The binder covered a surface of alkyl hydroperoxide reductase subunit C/thiol specific antioxidant domain-containing protein from Mycobacteroides. On that surface, short strands bearing an isoleucine and a run of three glycines were flanked by a pair of acidic residues, polar loops and helices carrying arginines.

Target sequence, possibly a single domain: MPWQLQFIAQSLDGGGFSGEDLWGKPAVLWFWEPSCAACKSQATIVRAAAAKHPGITFVGVGIKASATDLRAFIRNHPMEFTQVIDTSTNISSRFGITQSPAYAFITEGGVINTAKKPLSQHDLTKQVNKLNDA

Starting minibinder, 91 residues: SEEEFQRFLEDVRAARRLLLAFGGRKPGGEEARREAAAGLSREERKRLINIAFRIIFAQAEEQGISEEEAQRRMAEGYDEEIVRAYYERNQ

The predicted pose of the binder on its target:
């Protein structure tokens, strides 16, 4: 298990989340922040991708903002998958991510690729399909 | 009972060790993570971290501090009175 997954964090529902739960199954981490202009439209794209790929674990990682502000964003942009709090960038720094929106694509075997930019629906779908084929 | 509370405190101590070990950003913390997780199943670790974060959330509300500050306080040394209040409320 890569060290990048050896973290714990608070989920937006107030409970705990362990990065080890991502191990052994394809995963997509979507990094976002409330001040991010592109993140509203990206949320719609990610939500649709998650719904179409139930074999892949999607997790939203809210960075650089208070838990209060992160919860407010999700209240206004509901998502059907786990959201974790990364105010201190403890998670995002492991992936070399300093700006949002960004993505980490993690294969079943723990191979990690990142996209440090917004993705179109088409480009996100391509990346997700590569995880399914892995 | 007080015996049940003392068992709960052992869980809080174990959860705190997990928080300390898994809060680092560097690869070099692997031994600490392994030691903190030793003898714990995956499900036991999940239960423990959930306990820790629920207490953190409750402390932040009760004391009017940020969740980030409550988490820092838990990692540095939990307040037994906060833990006891949480325990009693959730019986």
């Amino acid at each position: 298990m890569p060290w990048q997954l050896q973290f714990i964090a608070q989920s937006l529902d107030g409970g705990g989340f362990s990065g080890e739960d991502l191990w052994g199954k394809p995963a997509v981490l979507w990094f976002w922040e409330p001040s991010c202009a592109a993140c509203k439209s990206q949320a719609t794209i990610v939500r649709a991708a998650a719904a179409k790929h139930p074999g892949i674990t999607f997790v939203g990682v809210g960075i650089k903002a208070s838990a209060t502000d992160l919860r407010a964003f999700i209240r206004n942009h509901p998502m059907e998958f786990t959201q974790v709090i990364d105010t201190s960038t403890n998670i995002s720094s492991r992936f070399g991510i300093t700006q949002s929106p960004a993505y980490a694509f993690i294969t079943e075997g723990g191979v990690i690729n990142t996209a440090k930019k917004p993705l179109s629906q088409h480009d996100l779908t391509k990346q997700v399909n590569k995880l399914n084929d892995a | 009972s007080e015996e049940e509370f003392q068992r709960f405190l052992e869980d809080v101590r174990a959860a705190r060790r997990l928080l300390l070990a898994f809060g680092g950003r560097k690869p070099g913390g692997e031994e600490a993570r392994r030691e903190a997780a030793a003898g714990l199943s995956r499900e036991e670790r999940k239960r423990l971290i959930n306990i820790a974060f629920r207490i953190i959330f409750a402390q932040a509300e009760e004391q009017g501090i940020s969740e980030e500050e409550a988490q820092r306080r838990m990692a540095e040394g939990y307040d037994e009175e906060i833990v006891r209040a949480y325990y009693e409320r959730n019986q």

The binder's third helix lay against target Ile8 to Gln10 and Gly14 to Gly16, and reached the acidic Glu20 and Asp21. Its first helix also met target Ile8, its second met Gln6, and its fourth met Arg71 and Thr87. All structures and binding outcomes here were predicted by computation, not measured. Each variant was made from the best design so far, called the parent, and compared with it.

## Variant 1: positions 18 and 30

Prolines in place of binder Leu18 and Glu30 likely disfavored complex formation, and strongly so. In the parent, these residues only grazed target Ile8 and Gln6, respectively, yet the variant could not be placed reliably on the target. Proline lacks the amide hydrogen that helical hydrogen bonding requires, so the changes may have disturbed the first two helices. The parent was kept.

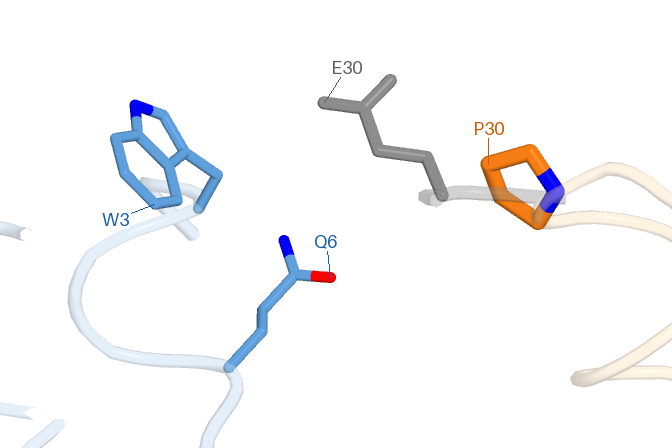
Proline (orange) in place of Glu30 (gray), with the variant laid onto the parent's pose near target Trp3 and Gln6 (blue). Only one of the repeated predictions is pictured each time, with dashes for its possible hydrogen bonds; only those that persist from model to model count as bonds in the text.

## Variant 2: positions 52 and 53

With leucine in place of Ala52 and tyrosine in place of Phe53, the binder was predicted to bind better. Both lay in the third helix, where position 52 had no lasting target contact before or after. Tyr53 covered the same target residues as phenylalanine (Ile8, Ala9, Gln10, Gly15 and Gly16) and added a hydrogen bond from its backbone to Gln10. Binder Gly23 gained a hydrogen bond to target Asn90, while binder Glu67 lost one to Gln10. Neither change could be credited alone, and both were carried forward.

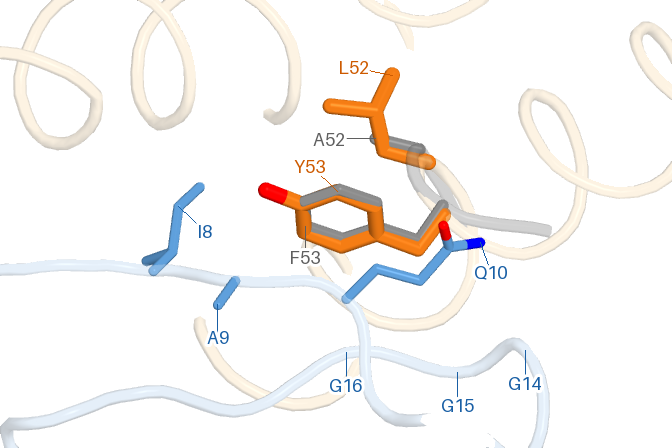
Tyrosine in place of Phe53 and leucine in place of Ala52, with target Ile8 to Gln10 and Gly14 to Gly16.

## Variant 3: positions 28 and 58

Next came alanine in place of binder Gly28 and leucine in place of Ala58, and predicted affinity improved. Neither position, one in a loop and one in the third helix, touched the target consistently in either design, so direct contacts did not explain the gain. Alanine may have restrained the loop, where binder Pro27 now rested against target Arg94. This variant became the parent.

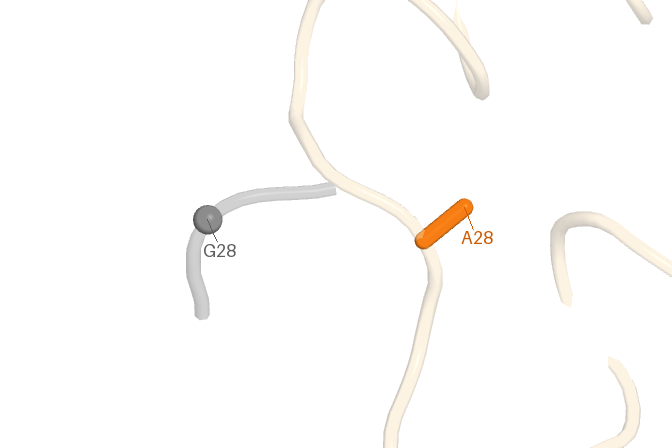
Alanine in place of Gly28, with the old binder laid onto the new pose and no target residue close enough to draw.

## Variant 4: positions 33 and 42

Phenylalanine in place of binder Arg33 and methionine in place of Arg42 were evaluated together, and the prediction was strongly unfavorable. Arg33, in the second helix, had hydrogen-bonded to target Gln6, and Arg42, in the third, had formed a salt bridge with Asp21. Both replacements lay against target Glu20, and methionine also met Asp21. Nonpolar groups were probably poor partners for these carboxylates. Both changes were dropped.

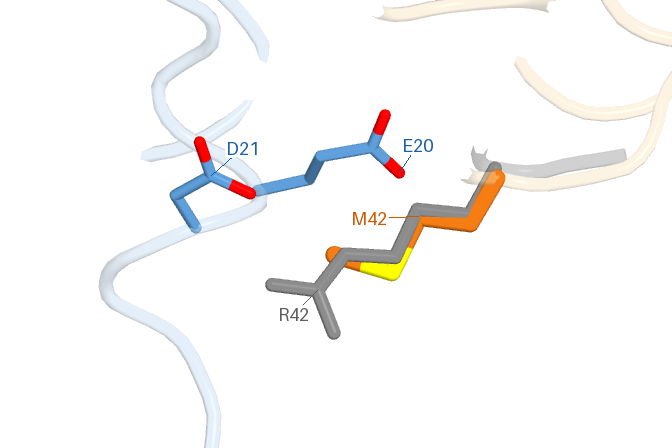
Methionine in place of Arg42, with target Glu20 and Asp21.

## Variant 5: position 53

Phenylalanine in place of binder Tyr53 seemed to leave predicted affinity about where it was. The ring covered the same target residues, and the backbone hydrogen bond to target Gln10 persisted. The hydroxyl therefore appeared to contribute little in this parent, which kept its tyrosine.

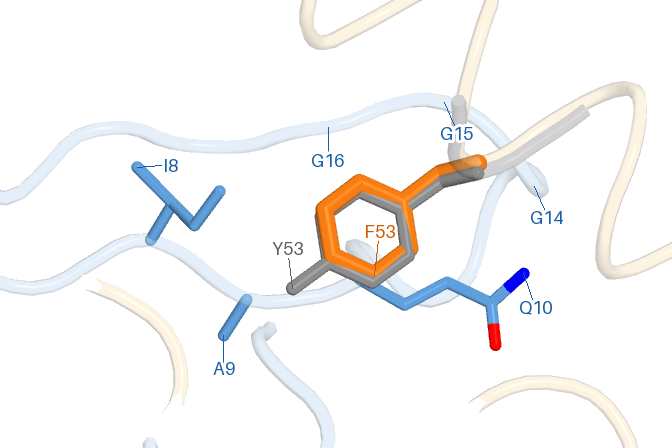
Phenylalanine in place of Tyr53, with target Ile8 to Gln10 and Gly14 to Gly16.

## Variant 6: position 54

Histidine in place of binder Arg54 likely left modelled complex formation much the same. From the third helix, histidine still lay against target Gly14 and Gly15, but it lacked arginine's hydrogen bond to the Asp13 backbone. That bond seemed dispensable. The change was not adopted.

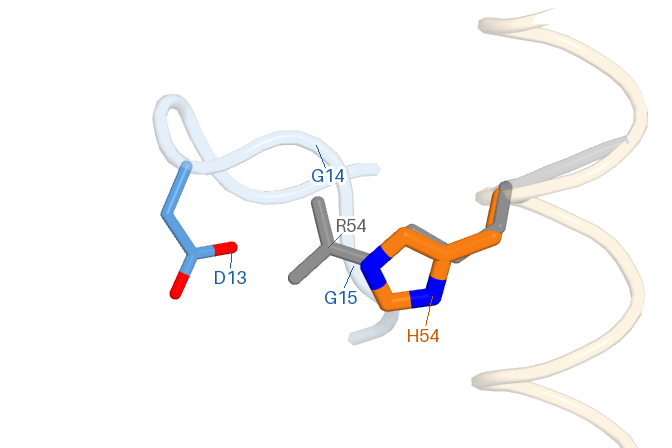
Histidine in place of Arg54, with target Asp13, Gly14 and Gly15.

## Variant 7: position 46

Given asparagine in place of Lys46, the binder was expected to bind about equally well. A salt bridge from the third helix to target Asp21 became a hydrogen bond. A neutral donor may have sufficed because binder Arg42 still offered positive charge nearby. Lysine stayed.

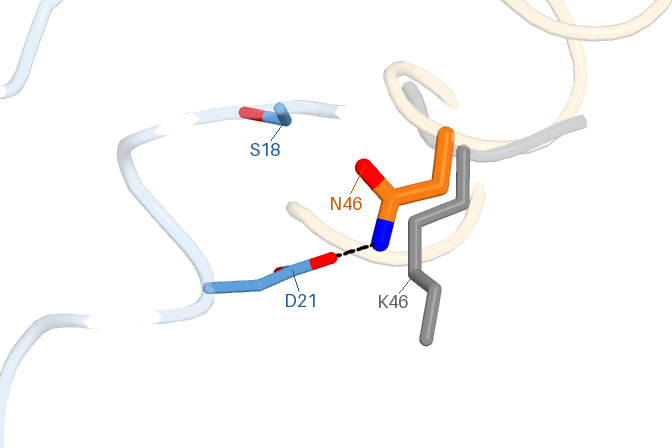
Asparagine in place of Lys46, with target Ser18 and Asp21.

## Variant 8: positions 53 and 67

Leucine went in place of binder Tyr53 and tyrosine in place of Glu67, and predicted affinity worsened sharply. No dependable binding arrangement emerged. The changes removed both the ring covering the target's strands and the fourth-helix charge that paired with target Arg71. Either loss could have been responsible, and the parent stood.

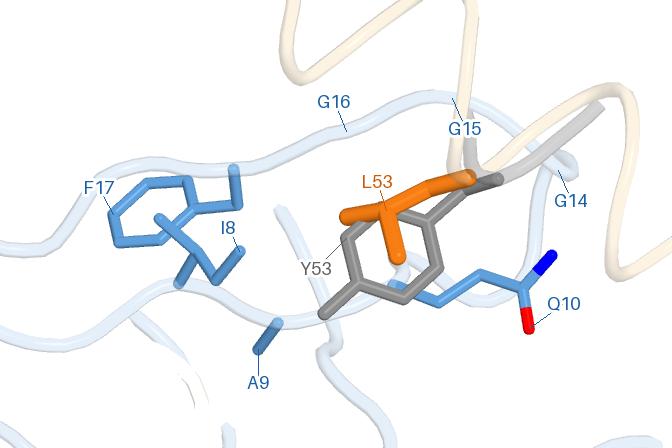
Leucine in place of Tyr53, with target Ile8 to Gln10 and Gly14 to Phe17.

## Variant 9: positions 25 and 52

For asparagine in place of binder Arg25 and valine in place of Leu52, the computed verdict was neutral. Loop residue 25 traded contacts with target Thr89 and Asn90 for packing and a hydrogen bond at Ser88. Valine lost leucine's faint contact with target Ile8, and binder Leu19 also left Ile8. These contacts seemed minor or replaceable, although opposing effects could have cancelled. Neither change was kept.

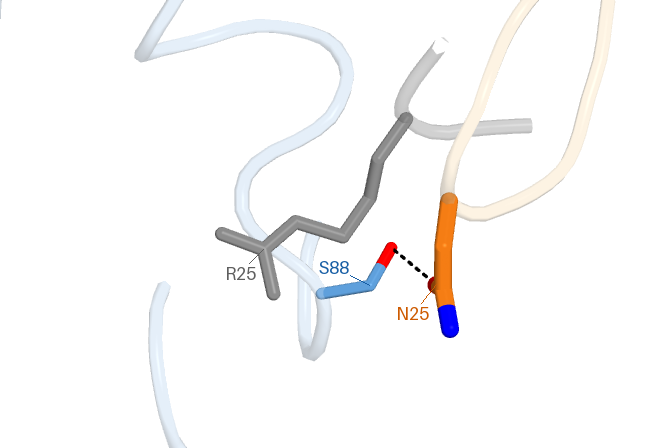
Asparagine in place of Arg25 near target Ser88, with the old binder laid onto the new pose.

## Variant 10: position 27

Phenylalanine in place of binder Pro27 appeared to leave computed affinity essentially unchanged. Proline had touched target Trp3 and Arg94, whereas phenylalanine met only Arg94. The larger side chain offered no evident advantage in this loop, and proline remained.

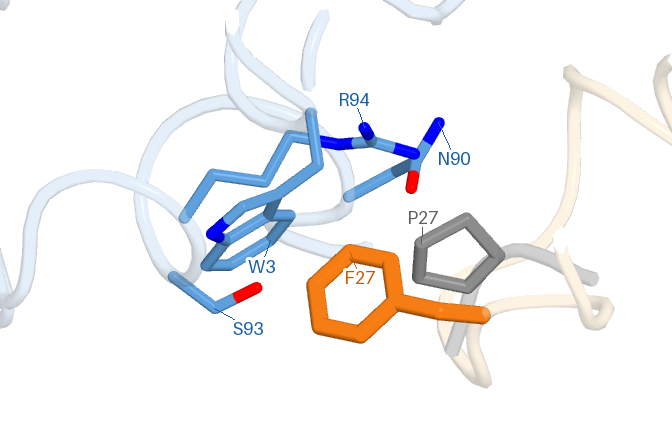
Phenylalanine in place of Pro27, with target Trp3, Asn90, Ser93 and Arg94.

## Variant 11: position 25

Proline in place of binder Arg25 was predicted to favor complex formation. It gave up arginine's hydrogen bond to target Thr89 and only brushed Ser88 and Asn90, so its own contacts did not explain the result. Proline restricts the backbone and may have steadied a useful loop shape. Elsewhere, binder Arg42 settled against target Glu20, and binder Glu68 gained a hydrogen bond to the backbone of target Ala67. This became the new parent.

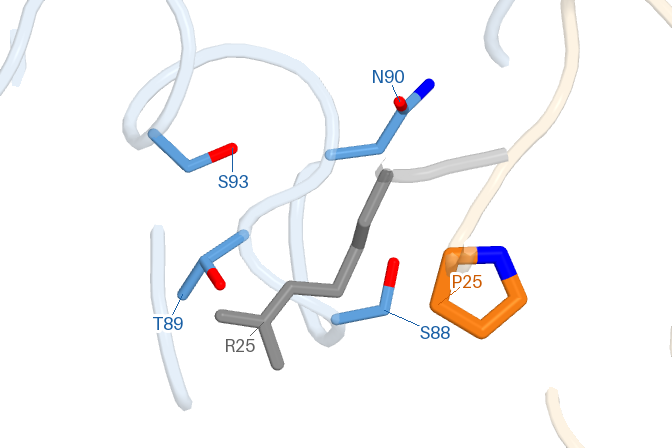
Proline in place of Arg25, with target Ser88, Thr89, Asn90 and Ser93.

## Variant 12: positions 23 and 53

With leucine in place of Gly23 and phenylalanine in place of Tyr53, the binder was predicted to bind far worse. Position 53 kept its contacts. Gly23, in the loop, had lightly touched target Ile8 and Asn90, but leucine found no stable partner. Neighboring Phe22 lost its backbone-to-backbone hydrogen bond with target Ile8, and binder Arg33 lost its bond to Gln6. Since phenylalanine alone had been neutral in an earlier parent, the likelier cause was a loop that needed glycine's small size or flexibility. The variant was set aside.

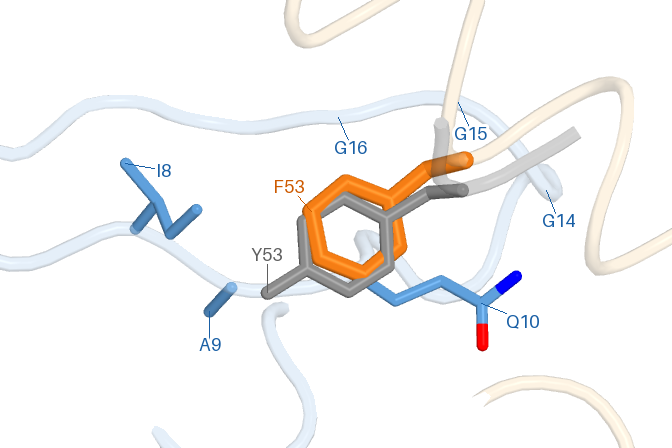
Phenylalanine in place of Tyr53, beside target Ile8 to Gln10 and Gly14 to Gly16.

## Variant 13: positions 53 and 57

This variant put phenylalanine in place of binder Tyr53 and arginine in place of Phe57, and modelled affinity worsened. Phe57, in the third helix, had rested on target Gly14, whereas arginine sat near target Arg71, suggesting charge repulsion. Position 53 also lost its contact with target Gly15 and its bond to Gln10, and binder Arg54 let go of Asp13 and Gly14. The parent was retained.

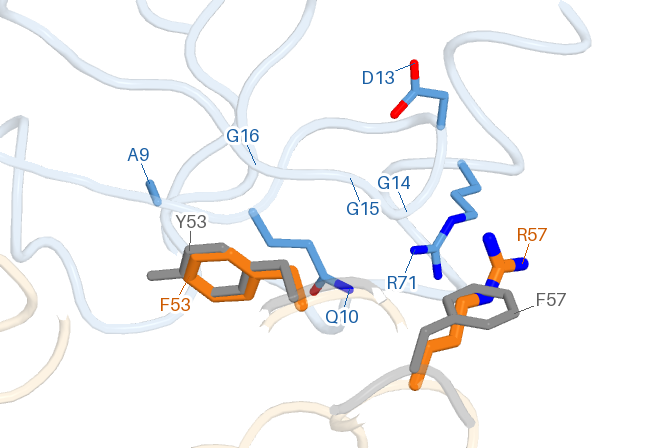
Phenylalanine in place of Tyr53 and arginine in place of Phe57, with target Ala9, Gln10, Asp13 to Gly16 and Arg71.

## Variant 14: positions 49 and 50

Leucines in place of binder Ile49 and Asn50 were assessed, and the prediction was highly unfavorable. In the third helix, position 49 still met target Ile8 and Gly16. Leu50, however, only skimmed the glycine run and could not reproduce asparagine's hydrogen bond to the Gly16 backbone. Glycines leave their polar backbone accessible, so losing that partner plausibly mattered. Binder Arg42 also lost its hold on target Glu20. The two changes were not separated, and neither was kept.

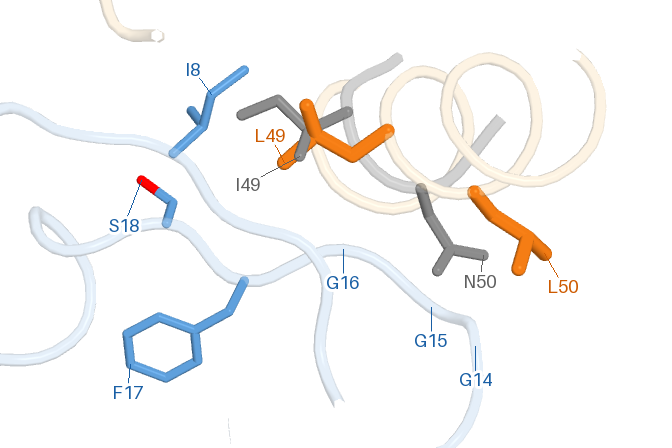
Leucines in place of Ile49 and Asn50, with target Ile8 and Gly14 to Ser18.

## Variant 15: positions 53 and 67

Glutamate in place of binder Tyr53 and leucine in place of Glu67 seemed to leave predicted affinity far lower. The binder's position on the target became uncertain. Glutamate was presumably a poor substitute for a broad ring on the target's strands, and leucine could supply neither Glu67's hydrogen bond to target Gln10 nor its salt bridge with Arg71. As in variant 8, the two effects could not be told apart. The parent stayed.

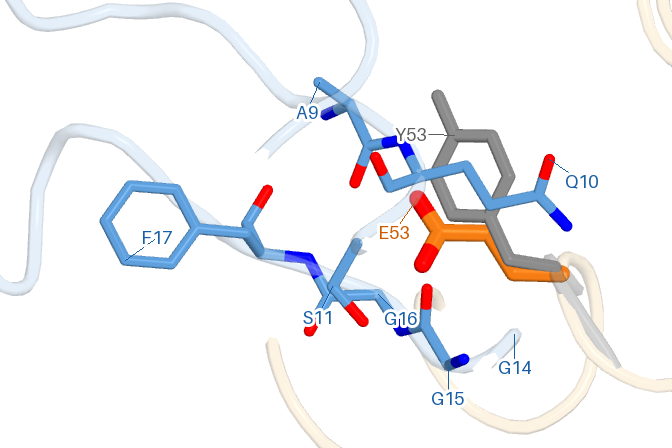
Glutamate in place of Tyr53, with the variant laid onto the parent's pose near target Ala9 to Ser11 and Gly14 to Phe17.

## Variant 16: positions 53 and 57

Phenylalanine in place of binder Tyr53 and tyrosine in place of Phe57 likely disfavored complex formation in the model. Position 53 held its contacts, while ring 57 shifted from target Gly14 to Arg71. Binder Glu68 lost its hydrogen bonds to target Ala67 and Thr87, so the added hydroxyl may have unsettled the fourth helix's fit. Both changes were discarded.

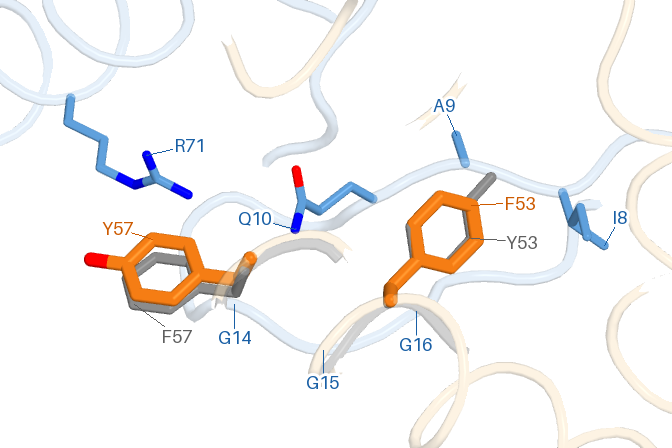
Phenylalanine in place of Tyr53 and tyrosine in place of Phe57, with target Ile8 to Gln10, Gly14 to Gly16 and Arg71.

## Variant 17: positions 42 and 57

With alanine in place of Arg42 and histidine in place of Phe57, the binder was expected to bind worse. Arg42 had formed salt bridges with target Glu20 and Asp21 and a hydrogen bond to the Glu20 backbone, while alanine scarcely reached Glu20. Histidine left target Gly14 and only grazed Gln10 and Arg71. Either loss could have contributed, and the parent was kept.

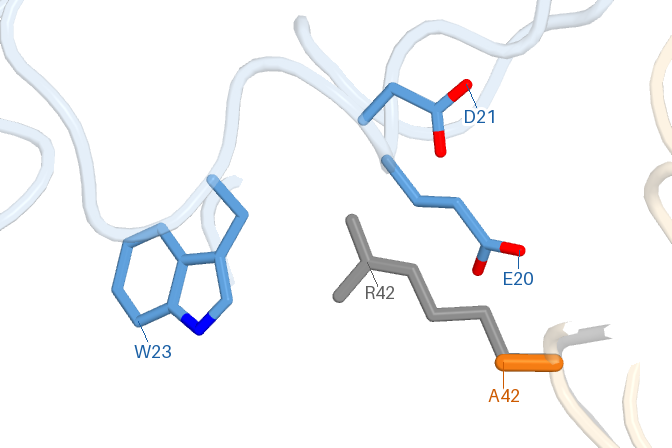
Alanine in place of Arg42, with target Glu20, Asp21 and Trp23.

## Variant 18: positions 42 and 68

Tyrosine was put in place of binder Arg42 and threonine in place of Glu68, and computed affinity fell. Tyrosine touched target Glu20 and hydrogen-bonded to Asp21, but offered no countercharge. The shorter threonine lost the fourth helix's hydrogen bonds to target Ala67 and Thr87, and binder Glu67 lost its bond to Gln10. Weaker polar pairing at either site may explain the decline. Neither change was adopted.

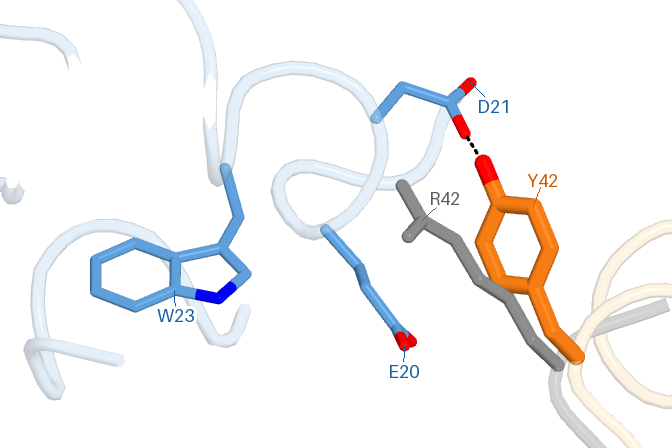
Tyrosine in place of Arg42, with target Glu20, Asp21 and Trp23.

## What the predictions favored

The best design was variant 11, predicted to bind far better than the start. It carried Pro25, Ala28, Leu52, Tyr53 and Leu58, and its interface was modelled with confidence.

Final sequence: SEEEFQRFLEDVRAARRLLLAFGGPKPAGEEARREAAAGLSREERKRLINILYRIIFLQAEEQGISEEEAQRRMAEGYDEEIVRAYYERNQ

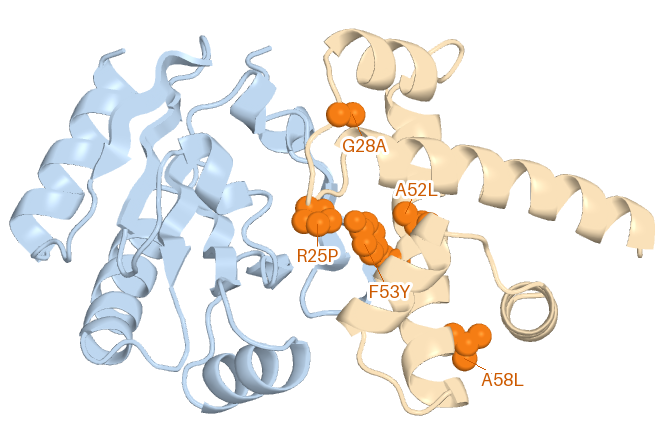
The final complex, with the target pale blue, the binder pale orange and side chains that differ from the start as orange spheres.

At the center of the interface, the predictions favored an aromatic ring at binder position 53, either tyrosine or phenylalanine, spread over target Ile8 to Gln10 and the glycine run. Binder Phe22 and Ile49 supplied nonpolar contact with target Ile8, Phe57 covered Gly14, and Asn50 provided a polar partner for the Gly16 backbone.

Around that center, they favored matching charges and hydrogen bonds: binder Arg42 and Arg45 at the target's acidic pair, Arg33 at target Gln6, Glu67 at target Arg71 and Gln10, and Glu68 at target Ala67 and Thr87. The preferred binder loop had glycine at 23 and proline at 25, while positions 27, 46 and 54 each tolerated the one substitute tried.

The predictions argued against prolines in the first two helices, bulk at position 23, loss of ring 53, positive charge near target Arg71, and uncharged or nonpolar replacements for the main salt bridges and hydrogen bonds. Every unfavorable variant carried two changes, so these cautions remained inferences for any single position.